Q: What surface does this nanobody cover on its target, an NAD(P)-binding protein from Bacillaceae?

Target: MARIPLMLDLNEKNIVIVGGGVVAQRRVYSLVESGAFITVISPEVSEGIYIMWKQGLLSWMKKYFEPEDIHDAFLVIAATNHTEVNQSIKQVVPADTLFNMVEDVEQGNIEFPGYFKRGKLSISVSTGGSSPILTSKIKRDLEKVYDWRYEEYVDFLYECRKLIKISSIDRNEKKELLNNLLSDEFLNEDKQEKALEYLKRRLER

Starting nanobody: QVQLVESGGGLVQAGGSLRLSCAASGFTSDILFMAWYRQAPGKEREWVAAIFFHTSSTKYADSVKGRFTISRDNAKNTVYLQMNSLKPEDTAVYYCYVLTEDNYWGQGTQVTVSA

Computed backbone of the complex, before any changes:
């Protein structure tokens, strides 16, 4: 499989998810805050999809899938519980449209990795379909190492890098300062605040 | 284990107030939002209010706007429903709902508003 990881900007893109069960709900959940226009096509939907629809987070077409439903789609997701239905969707999806078949990622041209965020930090894990259990285990292990503290910590690093980058100090000193900020002590919020104040005073002169 | 613990229900006279709480624990996925639903005898379960965890934005059903306030404890996955100016029509079992990848419902807490 010749796949590489990409970070896609889905803002204002049309995404069609065919299916309304738990599988479809999990895919919607991963996309609902992307800024995409999500349409779910299914005669019935799970409680979670129904609730998201009532909250205005997606559009719901209460019907069976038809080929014209995807003519404007940037991404099509086949997420029904019926293999034959998922196959029929594949047959009509345009070749250059992004397509994910949840039950068999090799039958599409895009896959969704295990994934989590801590603000600006994103971590994705894929085993290429070899072991979803291993993918989940690795993801959980990484969530413990890069825990909730990293949301503020990565913002702190971003602010420090901005100050260091525009400063007049030499390149080797910039690199050394940036490396020093990776010490575990800077996971502490008070130490972050003091370090940022110190850099502002020293470097903005 | 996922647990949703509702509390704060009870009997109150019309015009009174109650505060419901829902403590959520044991989740392995980030919460998208928490909501309150209610079900009166012989009626379908209806949505009351929601709070979105990422933005802290809130939404209310028209029947409770201006009277009910949903809020959360920023340090915990605990959500509150402050119910003011209660009416007999508010009598129902109130259910906490949590949306992550999956759906989670509480066991419900009874609210009874007497005339």
């Amino acid at each position: 499989m010749a796949r590489i990881p990409l970070m896609l900007d889905l803002n204002e893109k049309n995404i069609v998810i065919v299916g309304g069960g738990v599988v479809a709900q999990r895919r919607v959940y991963s996309l609902v805050e992307s800024g995409a226009f999500i349409t779910v096509i299914s005669p019935e939907v799970s409680e979670g999809i129904y609730i998201m629809w009532k909250q205005g987070l997606l559009s719901w077409m209460k019907k069976y899938f038809e080929p014209e439903d995807i003519h404007d789609a940037f991404l099509v997701i086949a997420a029904t519980n019926h293999t034959e239905v998922n196959q029929s969707i594949k047959q009509v999806v345009p070749a250059d449209t992004l397509f994910n078949m949840v039950e068999d990622v090799e039958q599409g041209n895009i896959e969704f990795p295990g994934y989590f965020k801590r603000g600006k930090l994103s971590i994705s894990v894929s085993t290429g379909g070899s072991s979803p259990i291993l993918t989940s285990k690795i993801k959980r292990d990484l969530e413990k190492v890069y825990d909730w503290r990293y949301e503020e910590y990565v913002d702190f690093l971003y602010e420090c890098r901005k100050l260091i980058k525009i400063s007049s100090i030499d390149r080797n000193e910039k690199k050394e300062l940036l490396n020093n900020l990776l010490s575990d002590e800077f996971l502490n919020e008070d130490k972050q605040e003091k370090a940022l104040e110190y850099l502002k005073r020293r470097l903005e002169r | 284990q996922v647990q949703l613990v509702e509390s704060g229900g009870g009997l109150v006279q019309a015009g009174g107030s109650l505060r419901l709480s829902c403590a959520a624990s044991g989740f392995t996925s980030d919460i998208l939002f928490m909501a309150w639903y209610r079900q009166a005898p012989g009626k379908e379960r209806e949505w009351v209010a929601a709070i979105f965890f990422h933005t802290s934005s809130t939404k209310y059903a028209d029947s409770v706007k201006g009277r009910f306030t949903i809020s959360r404890d920023n340090a915990k996955n605990t959500v509150y429903l402050q119910m003011n100016s209660l009416k007999p029509e508010d009598t129902a079992v109130y259910y906490c709902y949590v949306l992550t990848e999956d759906n989670y419902w509480g066991q419900g807490t009874q609210v009874t508003v007497s005339a």

A: A mostly helical patch, with hydrophobic Y29, V32, I51, M52 and L57 among polar Q25, R26, E33, E47 and Q55. Numbering is sequential along each chain, not by an antibody scheme. All structures and binding effects here are computed estimates, untested by experiment.

Q: The binder's D30, in CDR1, hydrogen-bonds through its backbone to target Y29. Would you expect D30R to help engagement?

A: Yes, it should help. Arginine keeps that bond, lies against Y29, bonds to its backbone and forms a salt bridge with target E33. Trading a negative charge near E33 for a larger contact surface probably explains the gain. This becomes the baseline, the best design so far.

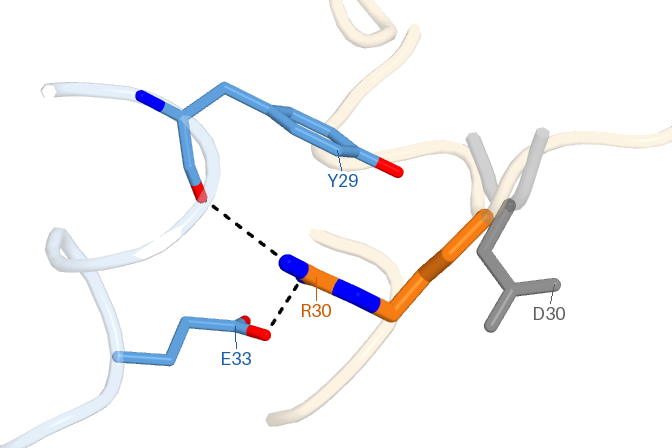
D30R beside target Y29 and E33, with the old side chain gray, the new one orange and target residues blue. Dashes in these pictures mark polar contacts in a single prediction; the description keeps to bonds found in a majority of the models.

Q: Binder L32, also in CDR1, rests against target V32, E33 and M52. Is L32W a gain, a loss or neutral?

A: A large predicted loss, so leucine stays. Tryptophan also reaches target Y29 and L57, but binder R30 loses part of its hold on Y29, and F52 leaves L57. The big ring seems to crowd its neighbors.

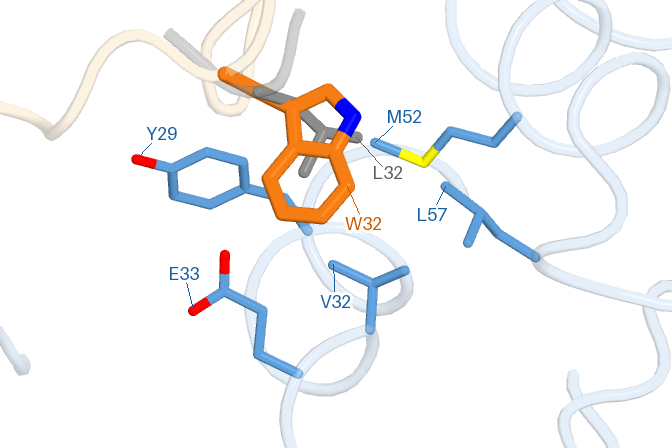
L32W with target Y29, V32, E33, M52 and L57.

Q: Binder S29 only grazes target Y29. Is S29G bad news for binding?

A: No, the prediction is neutral. Glycine just brushes target Y29 and E143, so the serine apparently contributes little here. The baseline stands.

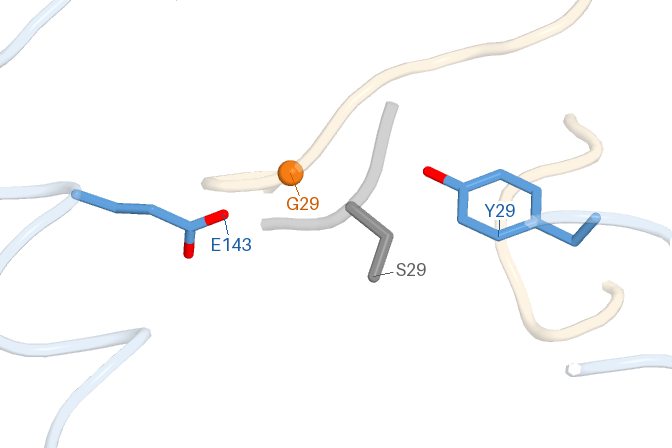
S29G with target Y29 and E143.

Q: Imagine L32T, A50R, F52L and T100I together. Binder L32 sits on target V32, E33 and M52. In CDR2, A50 skims Q55 and F52 covers Q55 and L57, while T100 in CDR3 skims Q25 and Y29. How would affinity compare?

A: Predicted affinity is lower, and none is kept. R50 hydrogen-bonds to Q55, I100 bonds through its backbone to Y29, and L52 retains L57. But T32 hardly reaches the target, and binder D102 loses its salt bridge to target R26. Thinner hydrophobic contact may contribute, though no single replacement can be blamed.

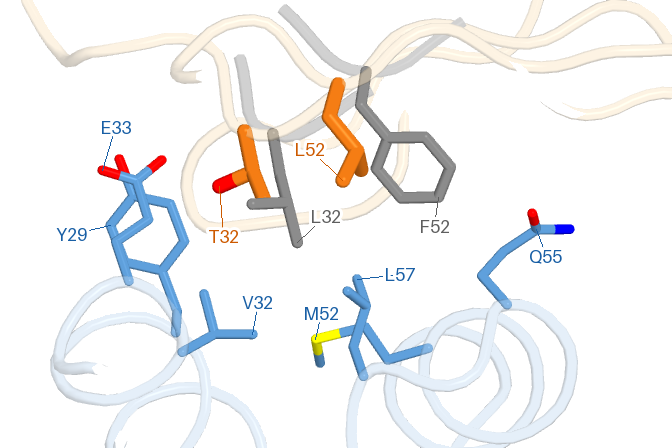
L32T and F52L with target Y29, V32, E33, M52, Q55 and L57.

Q: Binder R30 engages target Y29 and E33. Would R30W help?

A: No, modeled engagement seems unaffected, and arginine stays. Tryptophan gives up the salt bridge but lies against target Y29 and Y115. Aromatic contact apparently compensates, so a positive charge looks optional.

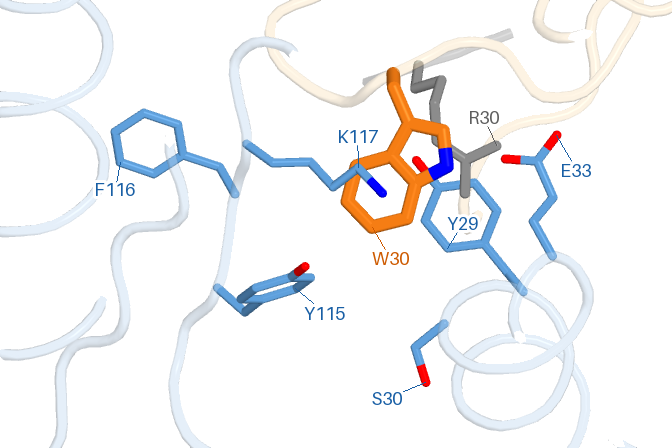
R30W with target Y29, S30, E33, Y115, F116 and K117.

Q: Binder F52 covers target Q55 and L57, and L99 in CDR3 touches target M52. How would you label F52W with L99T?

A: A large predicted loss, and both are dropped. No reliable bound arrangement emerges, so contacts cannot explain it. Extra bulk at 52 or lost hydrophobic surface at 99 could be responsible.

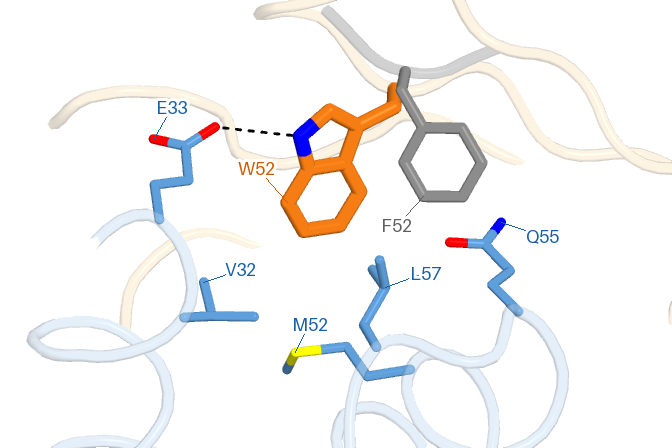
F52W with target V32, E33, M52, Q55 and L57.

Q: Binder N103, in CDR3, hydrogen-bonds to the backbone of target G48. Is N103H bad news?

A: Yes, predicted binding suffers badly, so asparagine stays. Histidine leans on target E47 and loses the G48 bond, while binder R30 loses a bond to Y29. The ring may fit poorly where a smaller polar group can approach the helix.

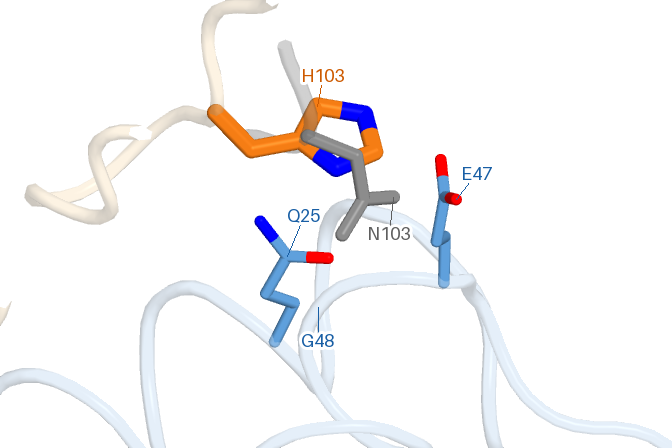
N103H with target Q25, E47 and G48.

Q: Suppose the baseline carries R30F, K59H, D102Q and N103H. Binder R30 holds target Y29 and E33, K59 and N103 bond to the backbones of Q55 and G48 respectively, and D102 pairs with R26. How does affinity compare?

A: It is predicted to be far lower, with no trustworthy placement on the target, and the baseline stands. The side chains behind both salt bridges are gone, but N103H is damaging alone, so the others' share is unclear.

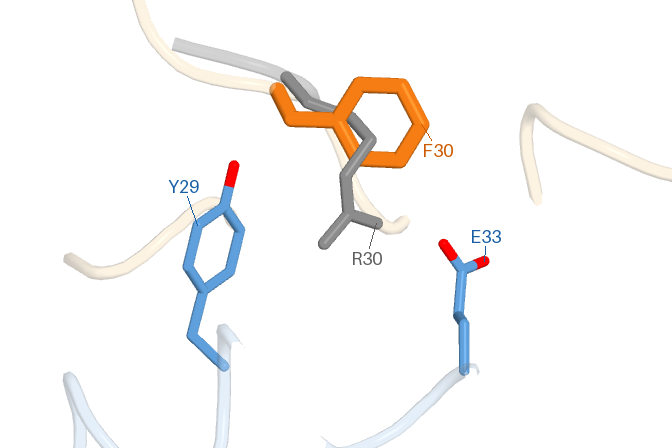
R30F, with the variant overlaid on the earlier design's pose, beside target Y29 and E33.

Q: Binder F33, in CDR1, contacts target I51 and Q55, while T58 in CDR2 has no stable contact. Should F33L with T58A help?

A: Yes, it should, and both enter the baseline. L33 keeps I51, and A58 makes no lasting contact. Binder Y37 and Y97 now meet target E47, although W105 loses its bond there. A smaller residue at 33 may let the framework settle differently, but this pair doesn't separate the replacements.

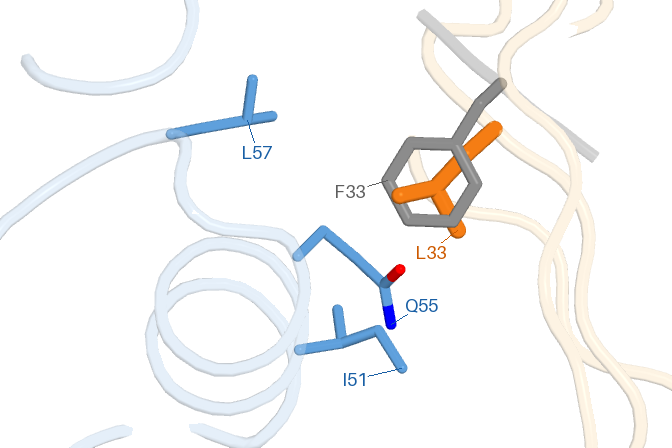
F33L with target I51, Q55 and L57.

Q: Binder F52 still covers target Q55 and L57. Is F52L alone a gain, a loss or neutral?

A: A predicted gain, and it is carried forward. Leucine keeps both contacts, and binder A50 now nestles against target I51 and Q55, suggesting a closer fit. Its earlier appearance in a losing group was a poor guide to its effect here.

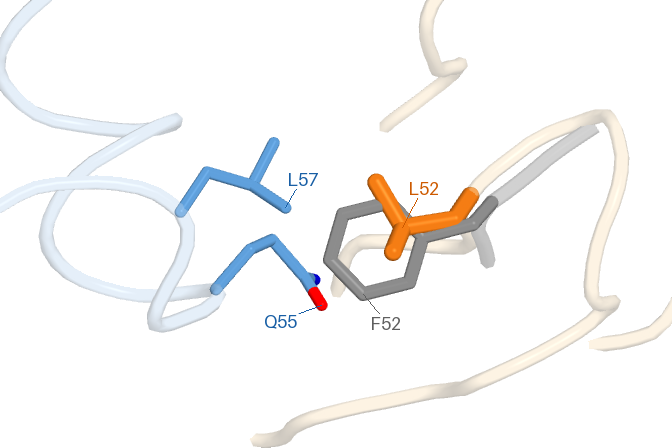
F52L with target Q55 and L57.

Q: Take L32I, Y97Q, D102N and N103S. Binder L32 touches target Y29, V32, E33 and M52. In CDR3, Y97 contacts E47, G48 and I51, D102 pairs with R26, and N103 bonds to Q25 and G48. Bad news?

A: Yes, modeled binding suffers, and none is retained. The binder shifts: I32 keeps only Y29 and M52, Q97 bonds to Q55, N102 loses the salt bridge, and S103 merely brushes E47 and I51. Losing several anchors together probably lets it slide.

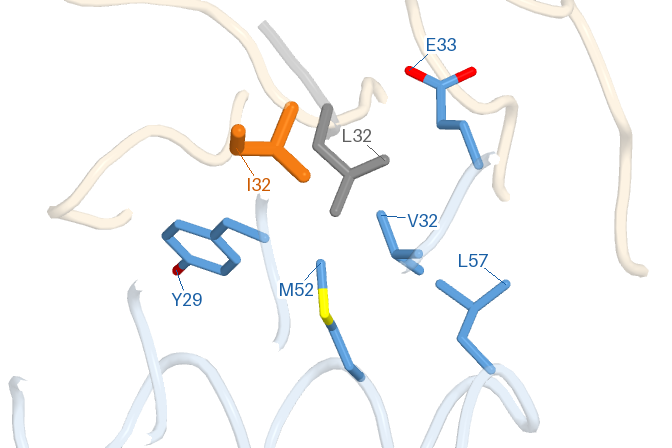
L32I with target Y29, V32, E33, M52 and L57.

Q: Binder A50 sits against target I51 and Q55. With only A50K changed, how would affinity compare?

A: Far lower, by prediction, so alanine stays. Lysine hydrogen-bonds to Q55, but binder L33 loses I51 and Y37 loses E47. A long side chain may prop the surfaces apart, which would also fit the losing design containing A50R.

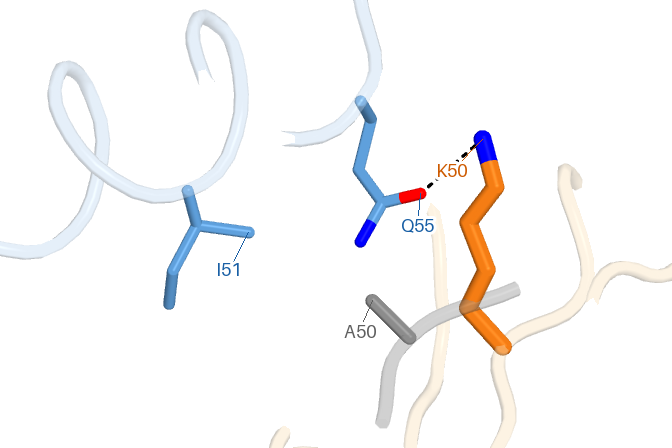
A50K with target I51 and Q55.

Q: Binder L33 rests on target I51. Would restoring phenylalanine, L33F, help?

A: No, it should hinder engagement greatly, and leucine remains. The ring adds target M52, but binder A50 and L52 lose their packing against Q55. Bulk here seems to disturb CDR2, supporting a role for F33L in the earlier gain.

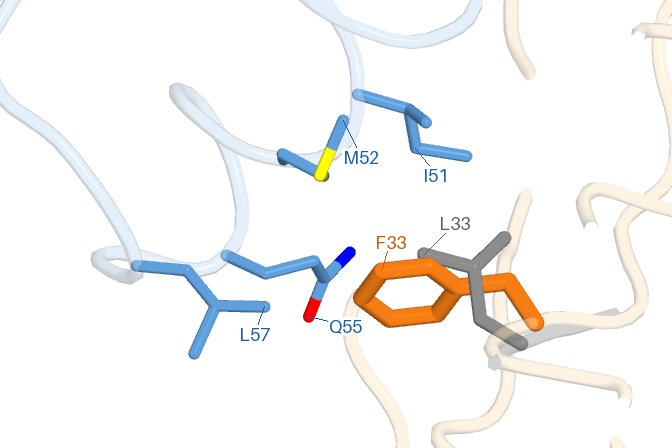
L33F with target I51, M52, Q55 and L57.

Q: Consider T28L, T55D, T100S and N103S. Binder T28 in CDR1 and T55 in CDR2 have no stable contacts, T100 touches target Y29, and N103 bonds to Q25 and G48. Gain, loss or neutral?

A: A predicted gain, and all join the baseline. L28 lies against target E143 and K144 and bonds through its backbone to R118. Binder F27 and S29 gain bonds to W148 and E143 respectively. D55 makes no lasting contact, S100 grazes Y29, and S103 keeps Q25. The wider CDR1 footprint is a plausible cause, though credit belongs to the group.

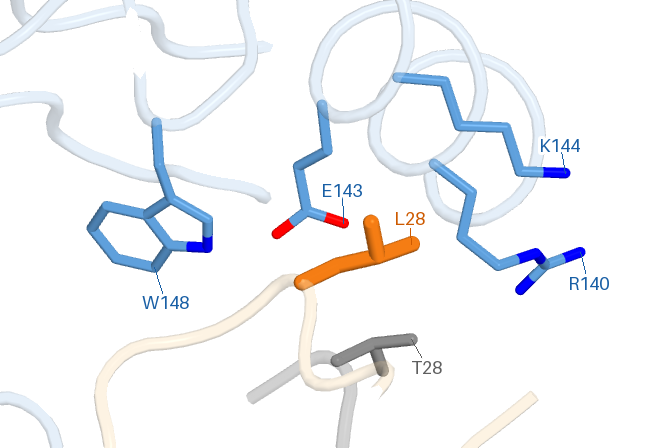
T28L with target R140, E143, K144 and W148.

Q: Binder L28 now engages target R118, E143 and K144. Is L28I bad news?

A: Yes, predicted binding weakens, so leucine stays. Isoleucine holds no stable contact, and binder F27 loses its bond to target W148. Branching next to the backbone, which threonine shares, may keep this loop from lying against the target.

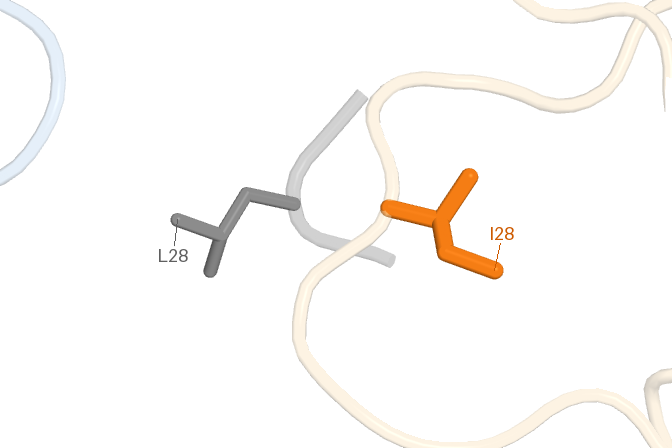
L28I, with the old binder overlaid on the new pose and no target residue close enough to draw.

Q: Which design is best overall?

A: The one carrying T28L, D30R, F33L, F52L, T55D, T58A, T100S and N103S. It is predicted to bind far better than the start, with a confidently modeled interface.

Final nanobody: QVQLVESGGGLVQAGGSLRLSCAASGFLSRILLMAWYRQAPGKEREWVAAILFHDSSAKYADSVKGRFTISRDNAKNTVYLQMNSLKPEDTAVYYCYVLSEDSYWGQGTQVTVSA

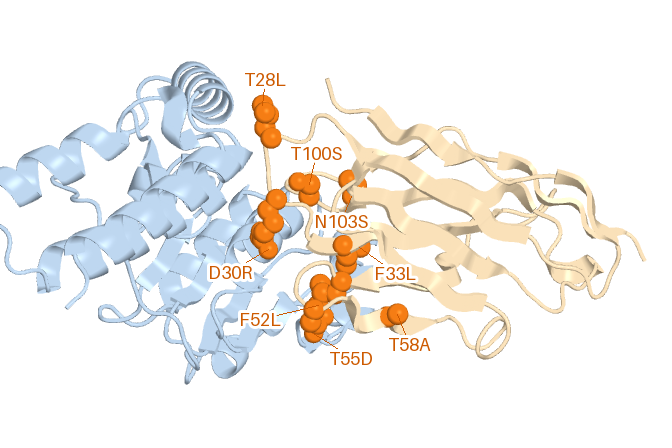
The final complex, with the target pale blue, the binder pale orange and side chains that differ from the start as orange spheres.

Q: What does this target want from a binder?

A: The predictions favor moderately sized hydrophobic side chains at the center: leucines at binder 32, 33 and 52 against target Y29, V32, I51, M52 and L57, with a small alanine at 50. At the edge, they favor leucine at 28 against target E143 and K144, and arginine or tryptophan at 30 against Y29.

Polar contacts complete the modeled interface. Binder D102 pairs with target R26, E101 with K139 and R30 with E33, while Y37 bonds to E47, Y97 to G48 and a small polar residue at 103 to Q25. Most of these are not examined individually.

The predictions disfavor tryptophan at binder 32, phenylalanine at 33, lysine at 50, histidine at 103 and isoleucine at 28. On this surface, a bulkier residue's new contacts often seem to cost more among its neighbors than they add.